# Reading a nanobody interface on an LXG domain, one mutation at a time

The surface in question is a helical one. Glu26, Tyr29, Leu32, Glu33, Leu36, Ile37, Leu39, Asn40, Thr43 and Ser44 of the target form one stretch of it, and Asn64, Leu67, Met68, Met71, Leu74 and Glu75 form another. It is a mixed patch: leucines and methionines give it a greasy middle, while asparagines, a serine, a threonine and several glutamates offer polar or charged partners. The target is an LXG domain-containing protein from Eubacteriales; LXG domains are best known from toxins that bacteria secrete.

Target sequence: MIKKNLKEAIEAISKVTNLFYQNKTEEGYKELENTLIVLNNTTSAISDQAQNGDETIVDQVKLNEILMQAMKALEIGDTILFSDIFEYELKELFTEAINADIL

The binder is a nanobody, numbered here straight along the chain rather than by an antibody scheme.

Starting nanobody: QVQLQESGGGSVQAGGSLKLSCAASGRNIFLFTIGWFRQAPGQDREFVATIRASGRTEYADSVKGRFTISRDNAKNTGYLQMNSLKPEDTAVYYCAASLGGARGDESDYAYWGQGTQVTVSS

Folding the sequences together gives this model.
Amino acid sequence: MIKKNLKEAIEAISKVTNLFYQNKTEEGYKELENTLIVLNNTTSAISDQAQNGDETIVDQVKLNEILMQAMKALEIGDTILFSDIFEYELKELFTEAINADIL
Amino acid sequence: QVQLQESGGGSVQAGGSLKLSCAASGRNIFLFTIGWFRQAPGQDREFVATIRASGRTEYADSVKGRFTISRDNAKNTGYLQMNSLKPEDTAVYYCAASLGGARGDESDYAYWGQGTQVTVSS
Repeated sequence: MIKKNLKEAIEAISKVTNLFYQNKTEEGYKELENTLIVLNNTTSAISDQAQNGDETIVDQVKLNEILMQAMKALEIGDTILFSDIFEYELKELFTEAINADIL
Repeated sequence: QVQLQESGGGSVQAGGSLKLSCAASGRNIFLFTIGWFRQAPGQDREFVATIRASGRTEYADSVKGRFTISRDNAKNTGYLQMNSLKPEDTAVYYCAASLGGARGDESDYAYWGQGTQVTVSS
């Protein structure tokens, strides 16, 4: 179920952003490798849901825009900006999707 | 599922330059690690370069200072700029992609292109 993937992604986001906010930069980059695996699984599940004609609960256009902005922050080494995008845009997108489906 | 297609191969004299492209389709690859490998006749496939989603790069010793891996996530494409080419760079070059974590080990890569021939004449 896609909600399980979304919850795992939210946890992974928090784990990596907490490390970067604490200035544990190398630990953050090490954790980021796991975070990217989880996010790849999550984005694959979202894409499969859409391709199968199922009702999707995550806006893929917005998701891709958020992820692109976050990767641009990493390209310039700005791990705090990356973490802000992950914490306040990406995590919020997934949280809203989970909460909207509960009703 | 991701499909990768290399382009930009060809023949060049020693000292010349080529730029390879790896166009991806099926899914956005900006969370993936992109790798380049090569295989000369009668040899095992060998690691050339990798670029992680974070932008961090690694290179085989034999190409350091001559080759530059890059990516353009907006175009869903990876690149390998090859300068100061030598006859020993002659090989089929393969683009590969992994779901994070991958290094110089080809077993870490889930998706592979068909390869593009690079031939360097003396």

In the starting model, CDR1 does much of the work. Arg27 hydrogen-bonds to target Ser44, Phe30 and Leu31 lie against the greasy residues, and Phe32 sits on Asn40. In CDR2, Arg52 and Arg56 form salt bridges with Glu33 and Glu26. CDR3 adds Leu99, also on Asn40. All of this, the structures and the outcomes alike, comes out of a computer and not a lab bench. Each design below is compared with the template, meaning the best design so far.

## CDR1 along Asn40, Ser44 and Asn64

The first design carries Phe32Gln. Phe32, in CDR1, rests its ring on target Asn40. With glutamine there, the modelled interface holds about level, so the template stays as it is. Gln32 hydrogen-bonds to Asn40, but the backbone hydrogen bond from the binder's Leu31 to that same residue disappears. One polar contact gained and one lost may be why little changes.

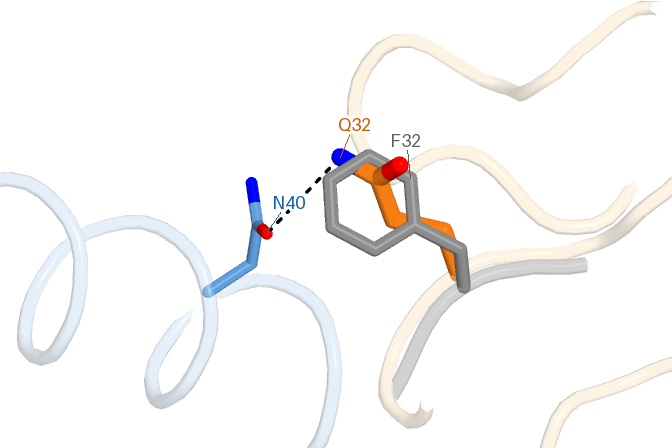
Close-up of Phe32Gln near target Asn40, with the old side chain in gray, the new one orange and the target blue. Only one of the repeated predictions is pictured each time, with dashes for its possible hydrogen bonds; the text counts only contacts that most of the models share.

Next is Arg27Tyr, at the start of CDR1, where the arginine hydrogen-bonds to target Ser44. The modelled interface deteriorates sharply, and the mutation is dropped. The model finds no reliable placement for Tyr27. Tyrosine lacks arginine's positive charge and has less capacity for hydrogen bonding, which probably matters beside polar residues.

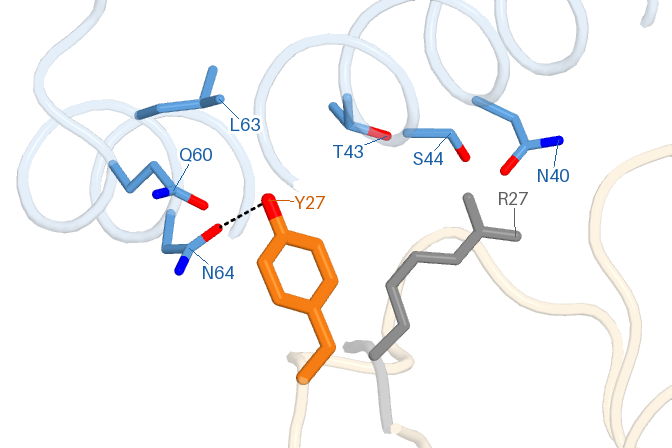
Close-up of Arg27Tyr, with target residues including Asn40, Thr43, Ser44 and Asn64.

One position along, Asn28His replaces a side chain that only grazes target Asn64. The modelled interface stays much the same, and the template keeps its asparagine. His28 does make more of Asn64, both hydrogen-bonding to it and resting against it. The contacts don't explain why this brings no predicted gain.

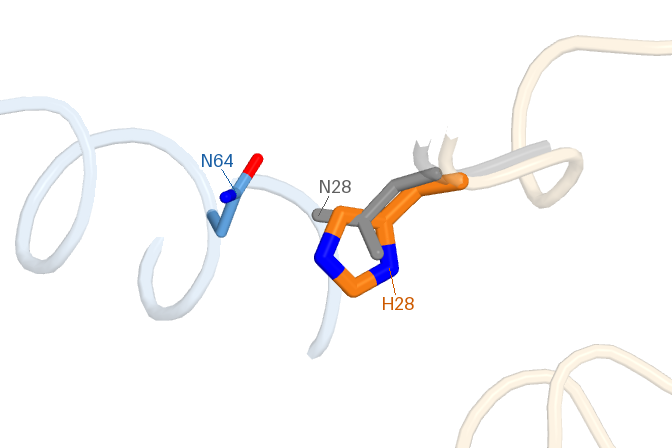
Close-up of Asn28His beside target Asn64.

The fourth design combines Phe30Asn + Arg56Lys + Gly100Ile. Phe30 in CDR1 covers target Asn64, Leu67 and Met68; Arg56 in CDR2 pairs with Glu26 and lies along Tyr29; Gly100 in CDR3 just reaches Ile37. Together, the three mutations make the modelled interface deteriorate, and none is kept. No new side chain is placed with confidence. Asn30 swaps a greasy ring for a small polar group above a leucine and a methionine, a plausible weakness, but the design can't say which mutation does the harm.

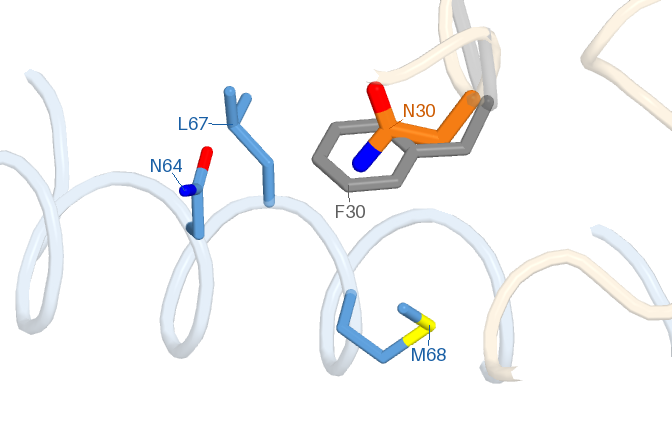
Phe30Asn laid onto the earlier design's pose, with target Asn64, Leu67 and Met68.

## CDR1 and CDR3 around Asn40

Another triple follows: Leu31Phe + Phe32Tyr + Leu99Glu. In the template, Leu31 touches target Leu39, Asn40, Leu67 and Met71, and its backbone hydrogen-bonds to Asn40. Phe32 and Leu99 both lie on Asn40 as well. This time the modelled interface improves by a large margin, and all three mutations enter the template. Phe31 now covers Leu36, Leu39, Asn40 and Thr43, Tyr32 stacks contact and a hydrogen bond onto Asn40, and Glu99 comes only lightly near Ile37 and Asn40. Phe30 shifts too, trading Asn64 and Met68 for Met71. A bigger greasy side chain at 31 and more polar ones beside Asn40 seem to suit the surface, though the shares can't be divided here.

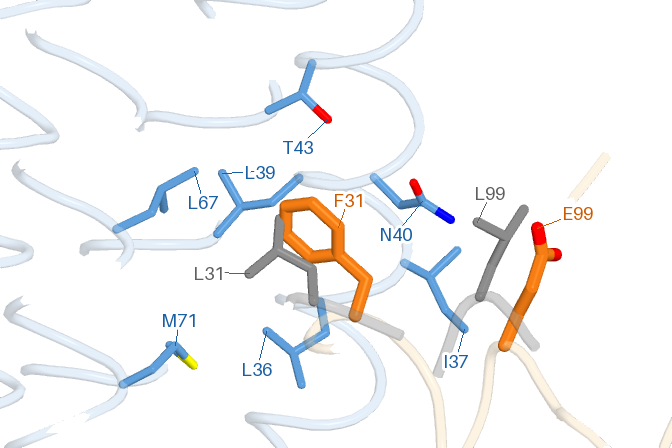
Close-up of Leu31Phe and Leu99Glu, with target residues including Leu36, Ile37, Leu39, Asn40 and Thr43.

Glu99Ile then tests CDR3 by itself. Glu99 makes only light contact with target Ile37 and Asn40. With isoleucine in its place, the modelled interface deteriorates sharply, so Glu99 stays. On paper Ile99 has more contact, lying firmly on both residues, yet the binder's Tyr32 loses its hold on Asn40. Isoleucine can't offer the charge or hydrogen bonding of glutamate, which may count for more here than added greasy contact.

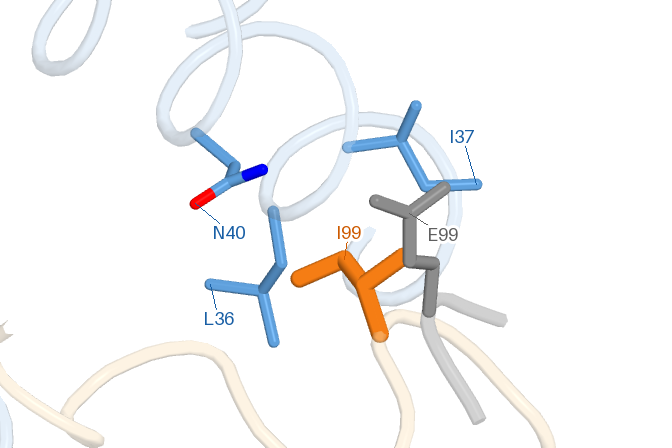
Close-up of Glu99Ile near target Leu36, Ile37 and Asn40.

The following design brings Phe31His + Ser54Asn + Gly101Tyr. Phe31 covers target Leu36, Leu39, Asn40 and Thr43, Ser54 in CDR2 touches Tyr29, and Gly101 in CDR3 grazes Glu33. The modelled interface deteriorates sharply and the template is unchanged. None of the three new side chains is confidently placed. Histidine is more polar than phenylalanine, a likely drawback against leucines, but with three mutations at once the blame stays shared.

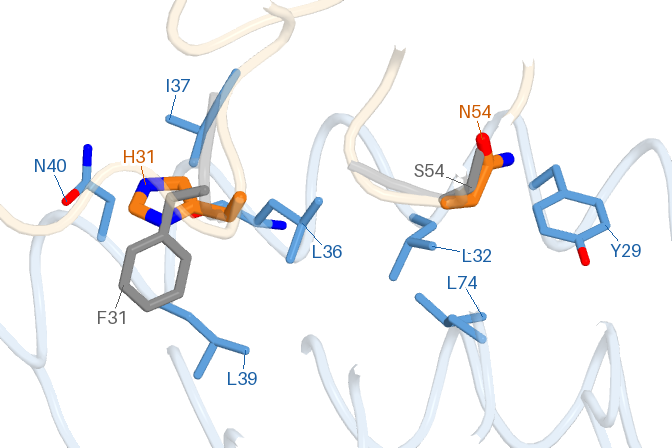
Phe31His and Ser54Asn laid onto the earlier design's pose, with target residues including Tyr29, Leu36, Leu39 and Asn40.

Phe30Pro + Ser54Ala + Arg56Met comes next. Phe30 now rests on target Met71, Ser54 on Tyr29, and Arg56 holds its salt bridge to Glu26 while lying along Tyr29. Here too the modelled interface is far worse, and nothing is carried forward. The model commits to no position for the new side chains. Methionine has no charge to pair with Glu26, which probably costs something, although the proline and alanine can't be cleared.

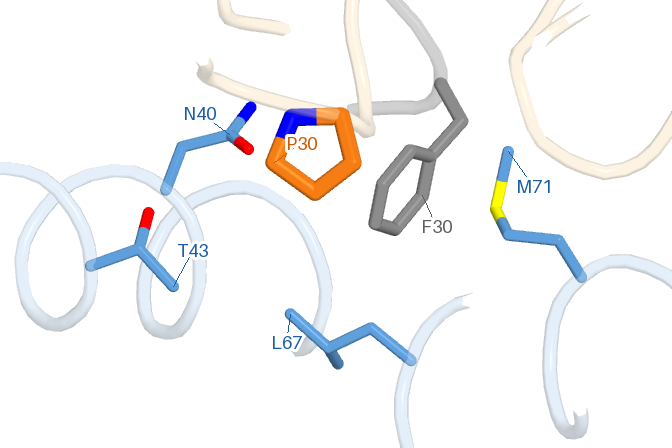
Close-up of Phe30Pro near target Asn40, Thr43, Leu67 and Met71.

Gly101Tyr returns, now without companions. Gly101 lies close to target Glu33 with hardly any contact. The outcome is another steep drop in the modelled interface, and glycine remains. Tyr101 does rest on Glu33, and Phe30 and Phe31 pick up Met68 and Leu67, but Tyr32 lets go of Asn40. Tyrosine is far bulkier than glycine, so it may push CDR3 or its neighbors out of a good arrangement. This mutation alone is enough to spoil the template, which makes it a strong suspect in the earlier triple.

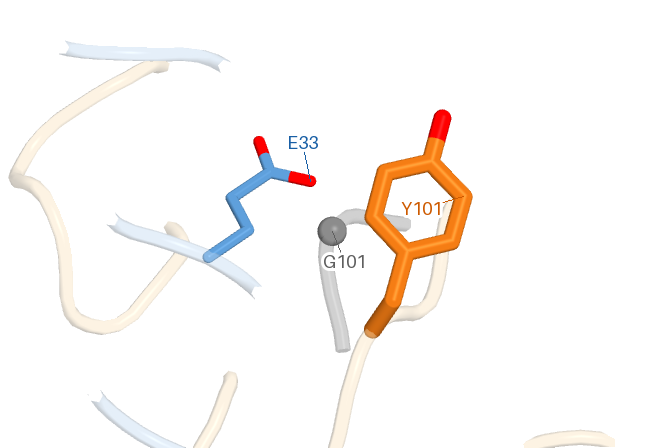
Close-up of Gly101Tyr beside target Glu33.

## CDR1 over Leu36, Leu67 and Met68

Asn28Pro goes back to early CDR1. In the current template Asn28 has no steady contact with the target. The modelled interface neither improves nor deteriorates appreciably, and asparagine is kept. Pro28 makes no steady contact either. Its neighbor Arg27 rearranges, giving up the hydrogen bond to Ser44 for ones to Thr43 and the backbone of Asn40, while resting against Ser44. With no contact at 28 to lose, a small effect is unsurprising.

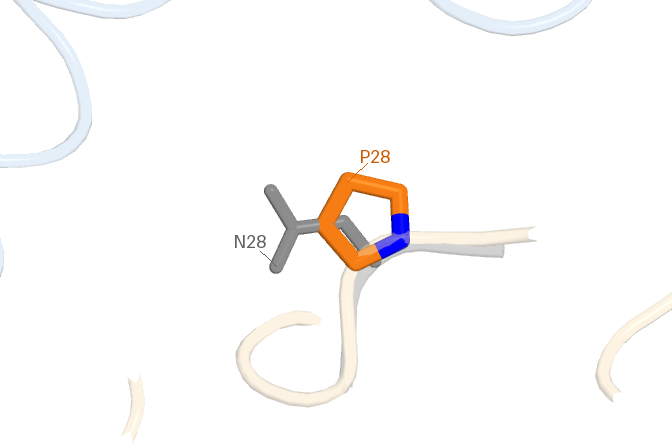
Close-up of Asn28Pro, where no target residue is close enough to be drawn.

Phe30Leu changes the neighboring greasy position, where the phenylalanine rests on target Met71. The modelled interface improves, and Leu30 joins the template. It settles on Met68, and the surroundings fill in: Asn28 hydrogen-bonds to Asn64, Phe31 reaches Leu67, and framework residue Asn73 touches Met68. Leucine is smaller than phenylalanine but just as suited to greasy company, so it may simply fit better.

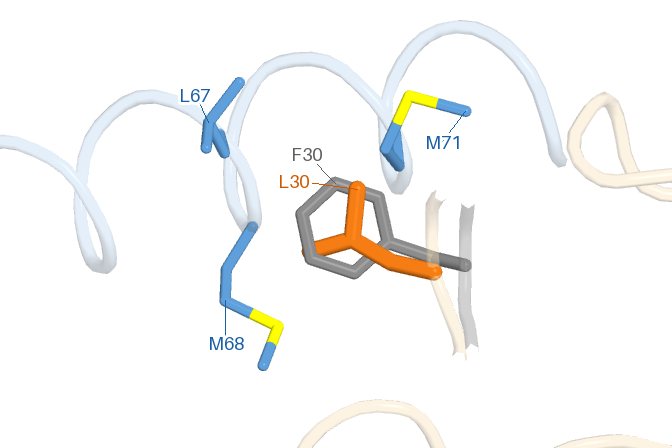
Close-up of Phe30Leu near target Leu67, Met68 and Met71.

The next design holds Phe31Gln + Ala53Leu + Gly101His. Phe31 now covers target Leu36, Leu39, Asn40, Thr43 and Leu67. Ala53 in CDR2 lightly meets Leu36 and Met71, and the backbone of Gly101 hydrogen-bonds to Glu33. The modelled interface deteriorates sharply, leaving the template alone. None of the replacements has a dependable position. Glutamine is a poor match for a leucine-rich site, but the larger residues at 53 and 101 could be equally at fault.

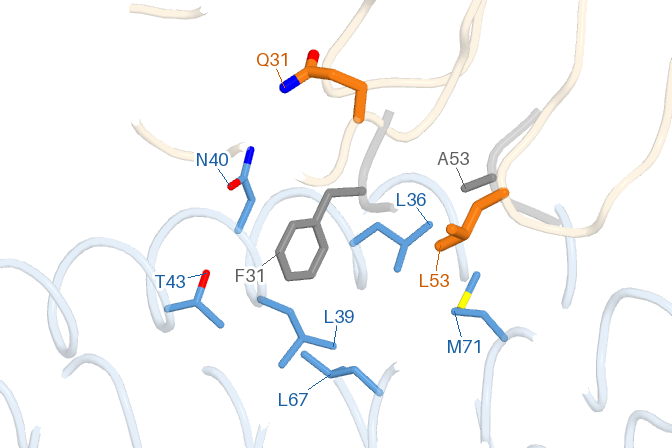
Phe31Gln and Ala53Leu laid onto the earlier design's pose, with target residues including Leu36, Leu39, Leu67 and Met71.

Phe31Arg tests that same CDR1 position on its own, replacing the ring that spans Leu36, Leu39, Asn40, Thr43 and Leu67. Again the modelled interface falls a long way, and Phe31 stays. The arginine isn't placed reliably. Putting a positive charge among leucines is costly as a rule, and that is the likely reason.

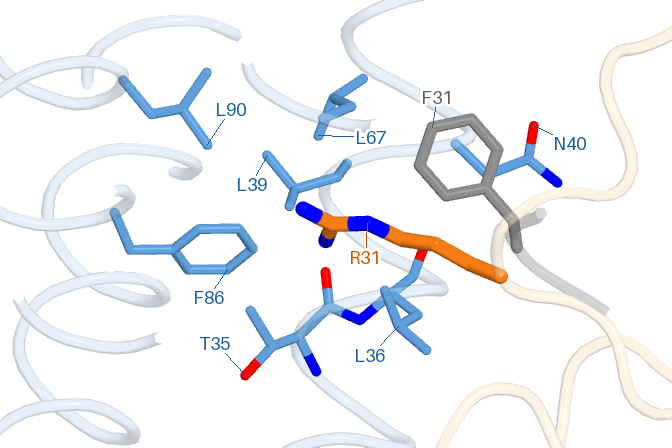
Phe31Arg laid onto the earlier design's pose, with target residues including Leu36, Leu39, Asn40 and Leu67.

Phe31Leu asks about a greasy side chain without a ring at the same five-residue site. The modelled interface is much worse for it, so the template keeps phenylalanine. Leu31 recovers the starting nanobody's contacts, with Leu39, Asn40, Leu67 and Met71 plus a backbone hydrogen bond to Asn40. It misses Leu36 and Thr43, and Tyr32 loses Asn40. Glu99 gains a backbone hydrogen bond to Asn40, evidently not enough to compensate. Leucine's smaller size probably leaves part of the site uncovered.

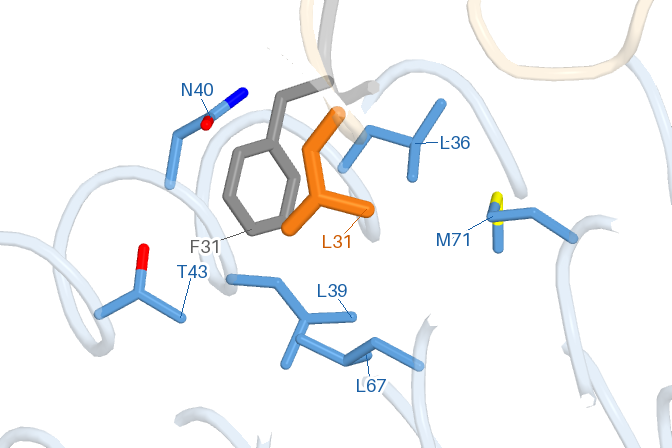
Close-up of Phe31Leu, with target residues including Leu36, Leu39, Asn40, Thr43 and Leu67.

Arg27Lys keeps the positive charge at the start of CDR1. In this template Arg27 hydrogen-bonds to target Asn40. The modelled interface deteriorates, less drastically than with tyrosine at this position, and arginine is retained. Lys27 hydrogen-bonds to Ser44 instead. Lysine can form fewer hydrogen bonds than arginine, which may be why charge alone doesn't suffice.

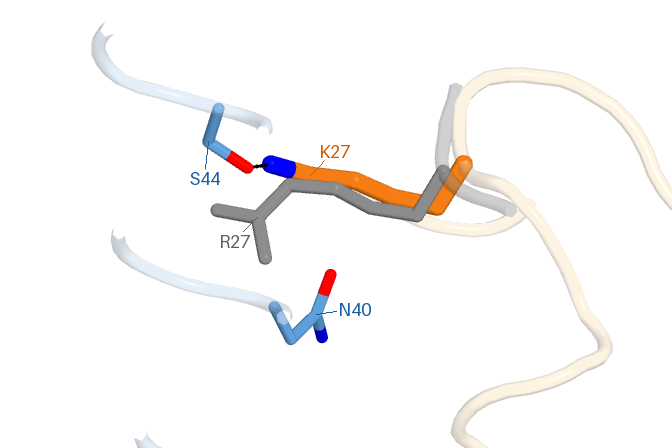
Close-up of Arg27Lys near target Asn40 and Ser44.

Phe31Tyr makes the gentlest change yet at 31, adding one hydroxyl to the ring that covers Leu36, Leu39, Asn40, Thr43 and Leu67. Even so, the modelled interface deteriorates sharply, and the mutation is not kept. The model can't place Tyr31 with confidence. The extra polar group is the only chemical difference, so it is presumably unwelcome in this mostly greasy spot.

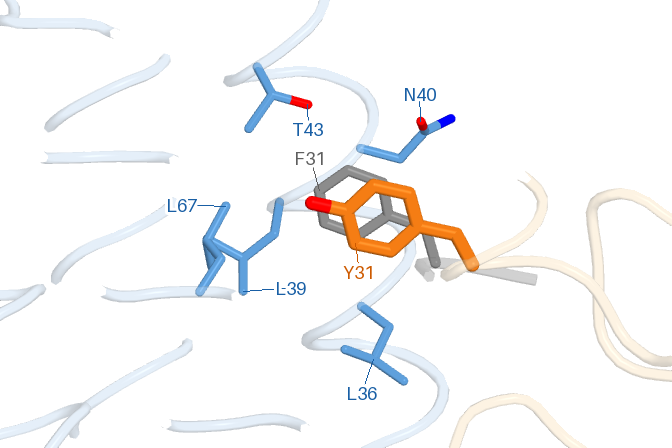
Close-up of Phe31Tyr near target Leu36, Leu39, Asn40, Thr43 and Leu67.

## CDR2 over Tyr29 and Leu36, with its neighbors

Asn28Gly + Ala53His + Glu99Leu touches all three loops. Asn28 hydrogen-bonds to target Asn64, Ala53 lightly meets Leu36 and Met71, and Glu99 sits near Glu33, Ile37 and Asn40. The modelled interface deteriorates sharply, and the template stands. All three new side chains lack a trustworthy position. Leucine at 99 removes the glutamate's charge, as isoleucine did with a similar result, so it is a reasonable suspect, though not an isolated one.

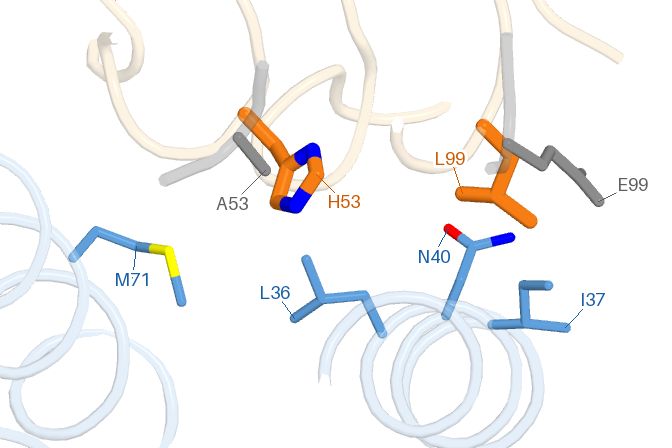
Close-up of Glu99Leu and Ala53His near target Leu36, Ile37, Asn40 and Met71.

Ser54Ile changes the CDR2 residue that touches target Tyr29. The modelled interface improves, and Ile54 is carried into the template. It keeps Tyr29 and adds Leu32, Glu33 and Leu74, while Glu99 comes to rest on Ile37. A larger, greasy side chain probably makes better use of this patch than a small polar serine.

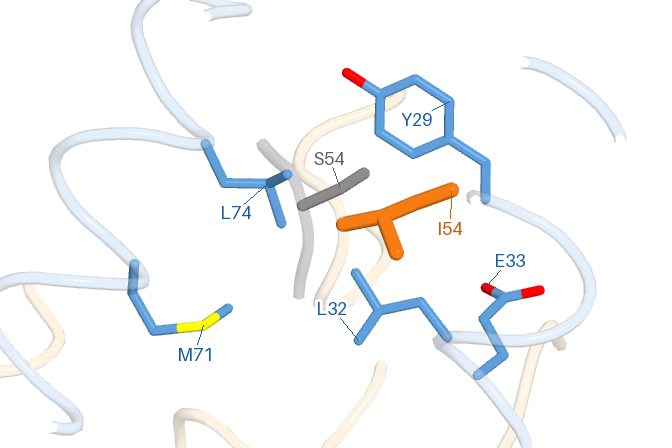
Close-up of Ser54Ile near target Tyr29, Leu32, Glu33, Met71 and Leu74.

The best design overall is this last one, with Phe30Leu, Leu31Phe, Phe32Tyr, Ser54Ile and Leu99Glu relative to the start. Its modelled interface is far better than the starting one.

Final nanobody: QVQLQESGGGSVQAGGSLKLSCAASGRNILFYTIGWFRQAPGQDREFVATIRAIGRTEYADSVKGRFTISRDNAKNTGYLQMNSLKPEDTAVYYCAASEGGARGDESDYAYWGQGTQVTVSS

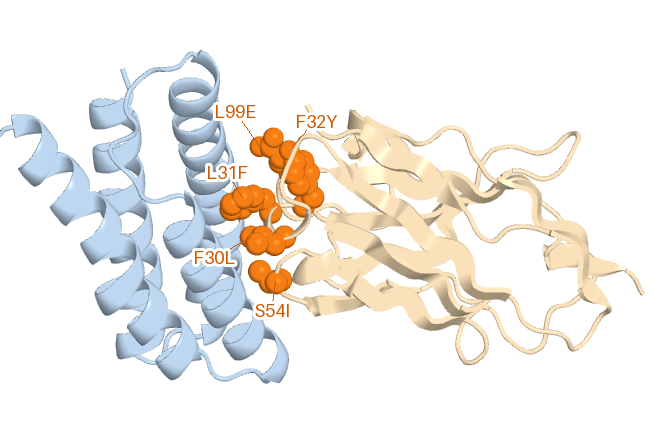
The whole final complex, with the target pale blue, the binder pale orange and the side chains that differ from the start shown as orange spheres.

## What this target wants from a binder

The predictions favor phenylalanine at position 31 above all. It lies over target Leu36, Leu39, Asn40 and Thr43, and leucine, tyrosine and arginine each fail there on their own; histidine and glutamine fail only in company. The site appears to want a full-sized aromatic ring without added polarity. Next door, position 30 favors a greasy side chain of moderate size, and leucine on Met68 and Met71 is predicted to beat phenylalanine. Asparagine and proline there appear only in losing combinations.

Around Asn40 and Ser44, polar chemistry does better. Arginine at 27 hydrogen-bonds to both in the final model, and neither lysine nor tyrosine replaces it. Glutamate at 99 is favored over isoleucine, and probably over leucine. Tyrosine at 32 hydrogen-bonds to Asn40 and arrives with a large gain, but its own share is never isolated, and glutamine does no harm there in the starting background.

In CDR2, isoleucine at 54 suits the patch formed by Tyr29, Leu32 and Leu74. Arg52 and Arg56 match the target's Glu33 and Glu26 in charge; keeping them is sensible, though Arg52 is never varied and Arg56 changes only alongside other mutations. Position 28 looks tolerant, since histidine and proline leave the prediction about level.

What to avoid is polarity or charge at 31, a purely greasy residue at 99, and bulk at 101, where tyrosine alone undoes the template. The broader lesson is that more contacts don't guarantee a better prediction: Ile99 and Tyr101 both gain contact locally while Tyr32 loses its place on Asn40.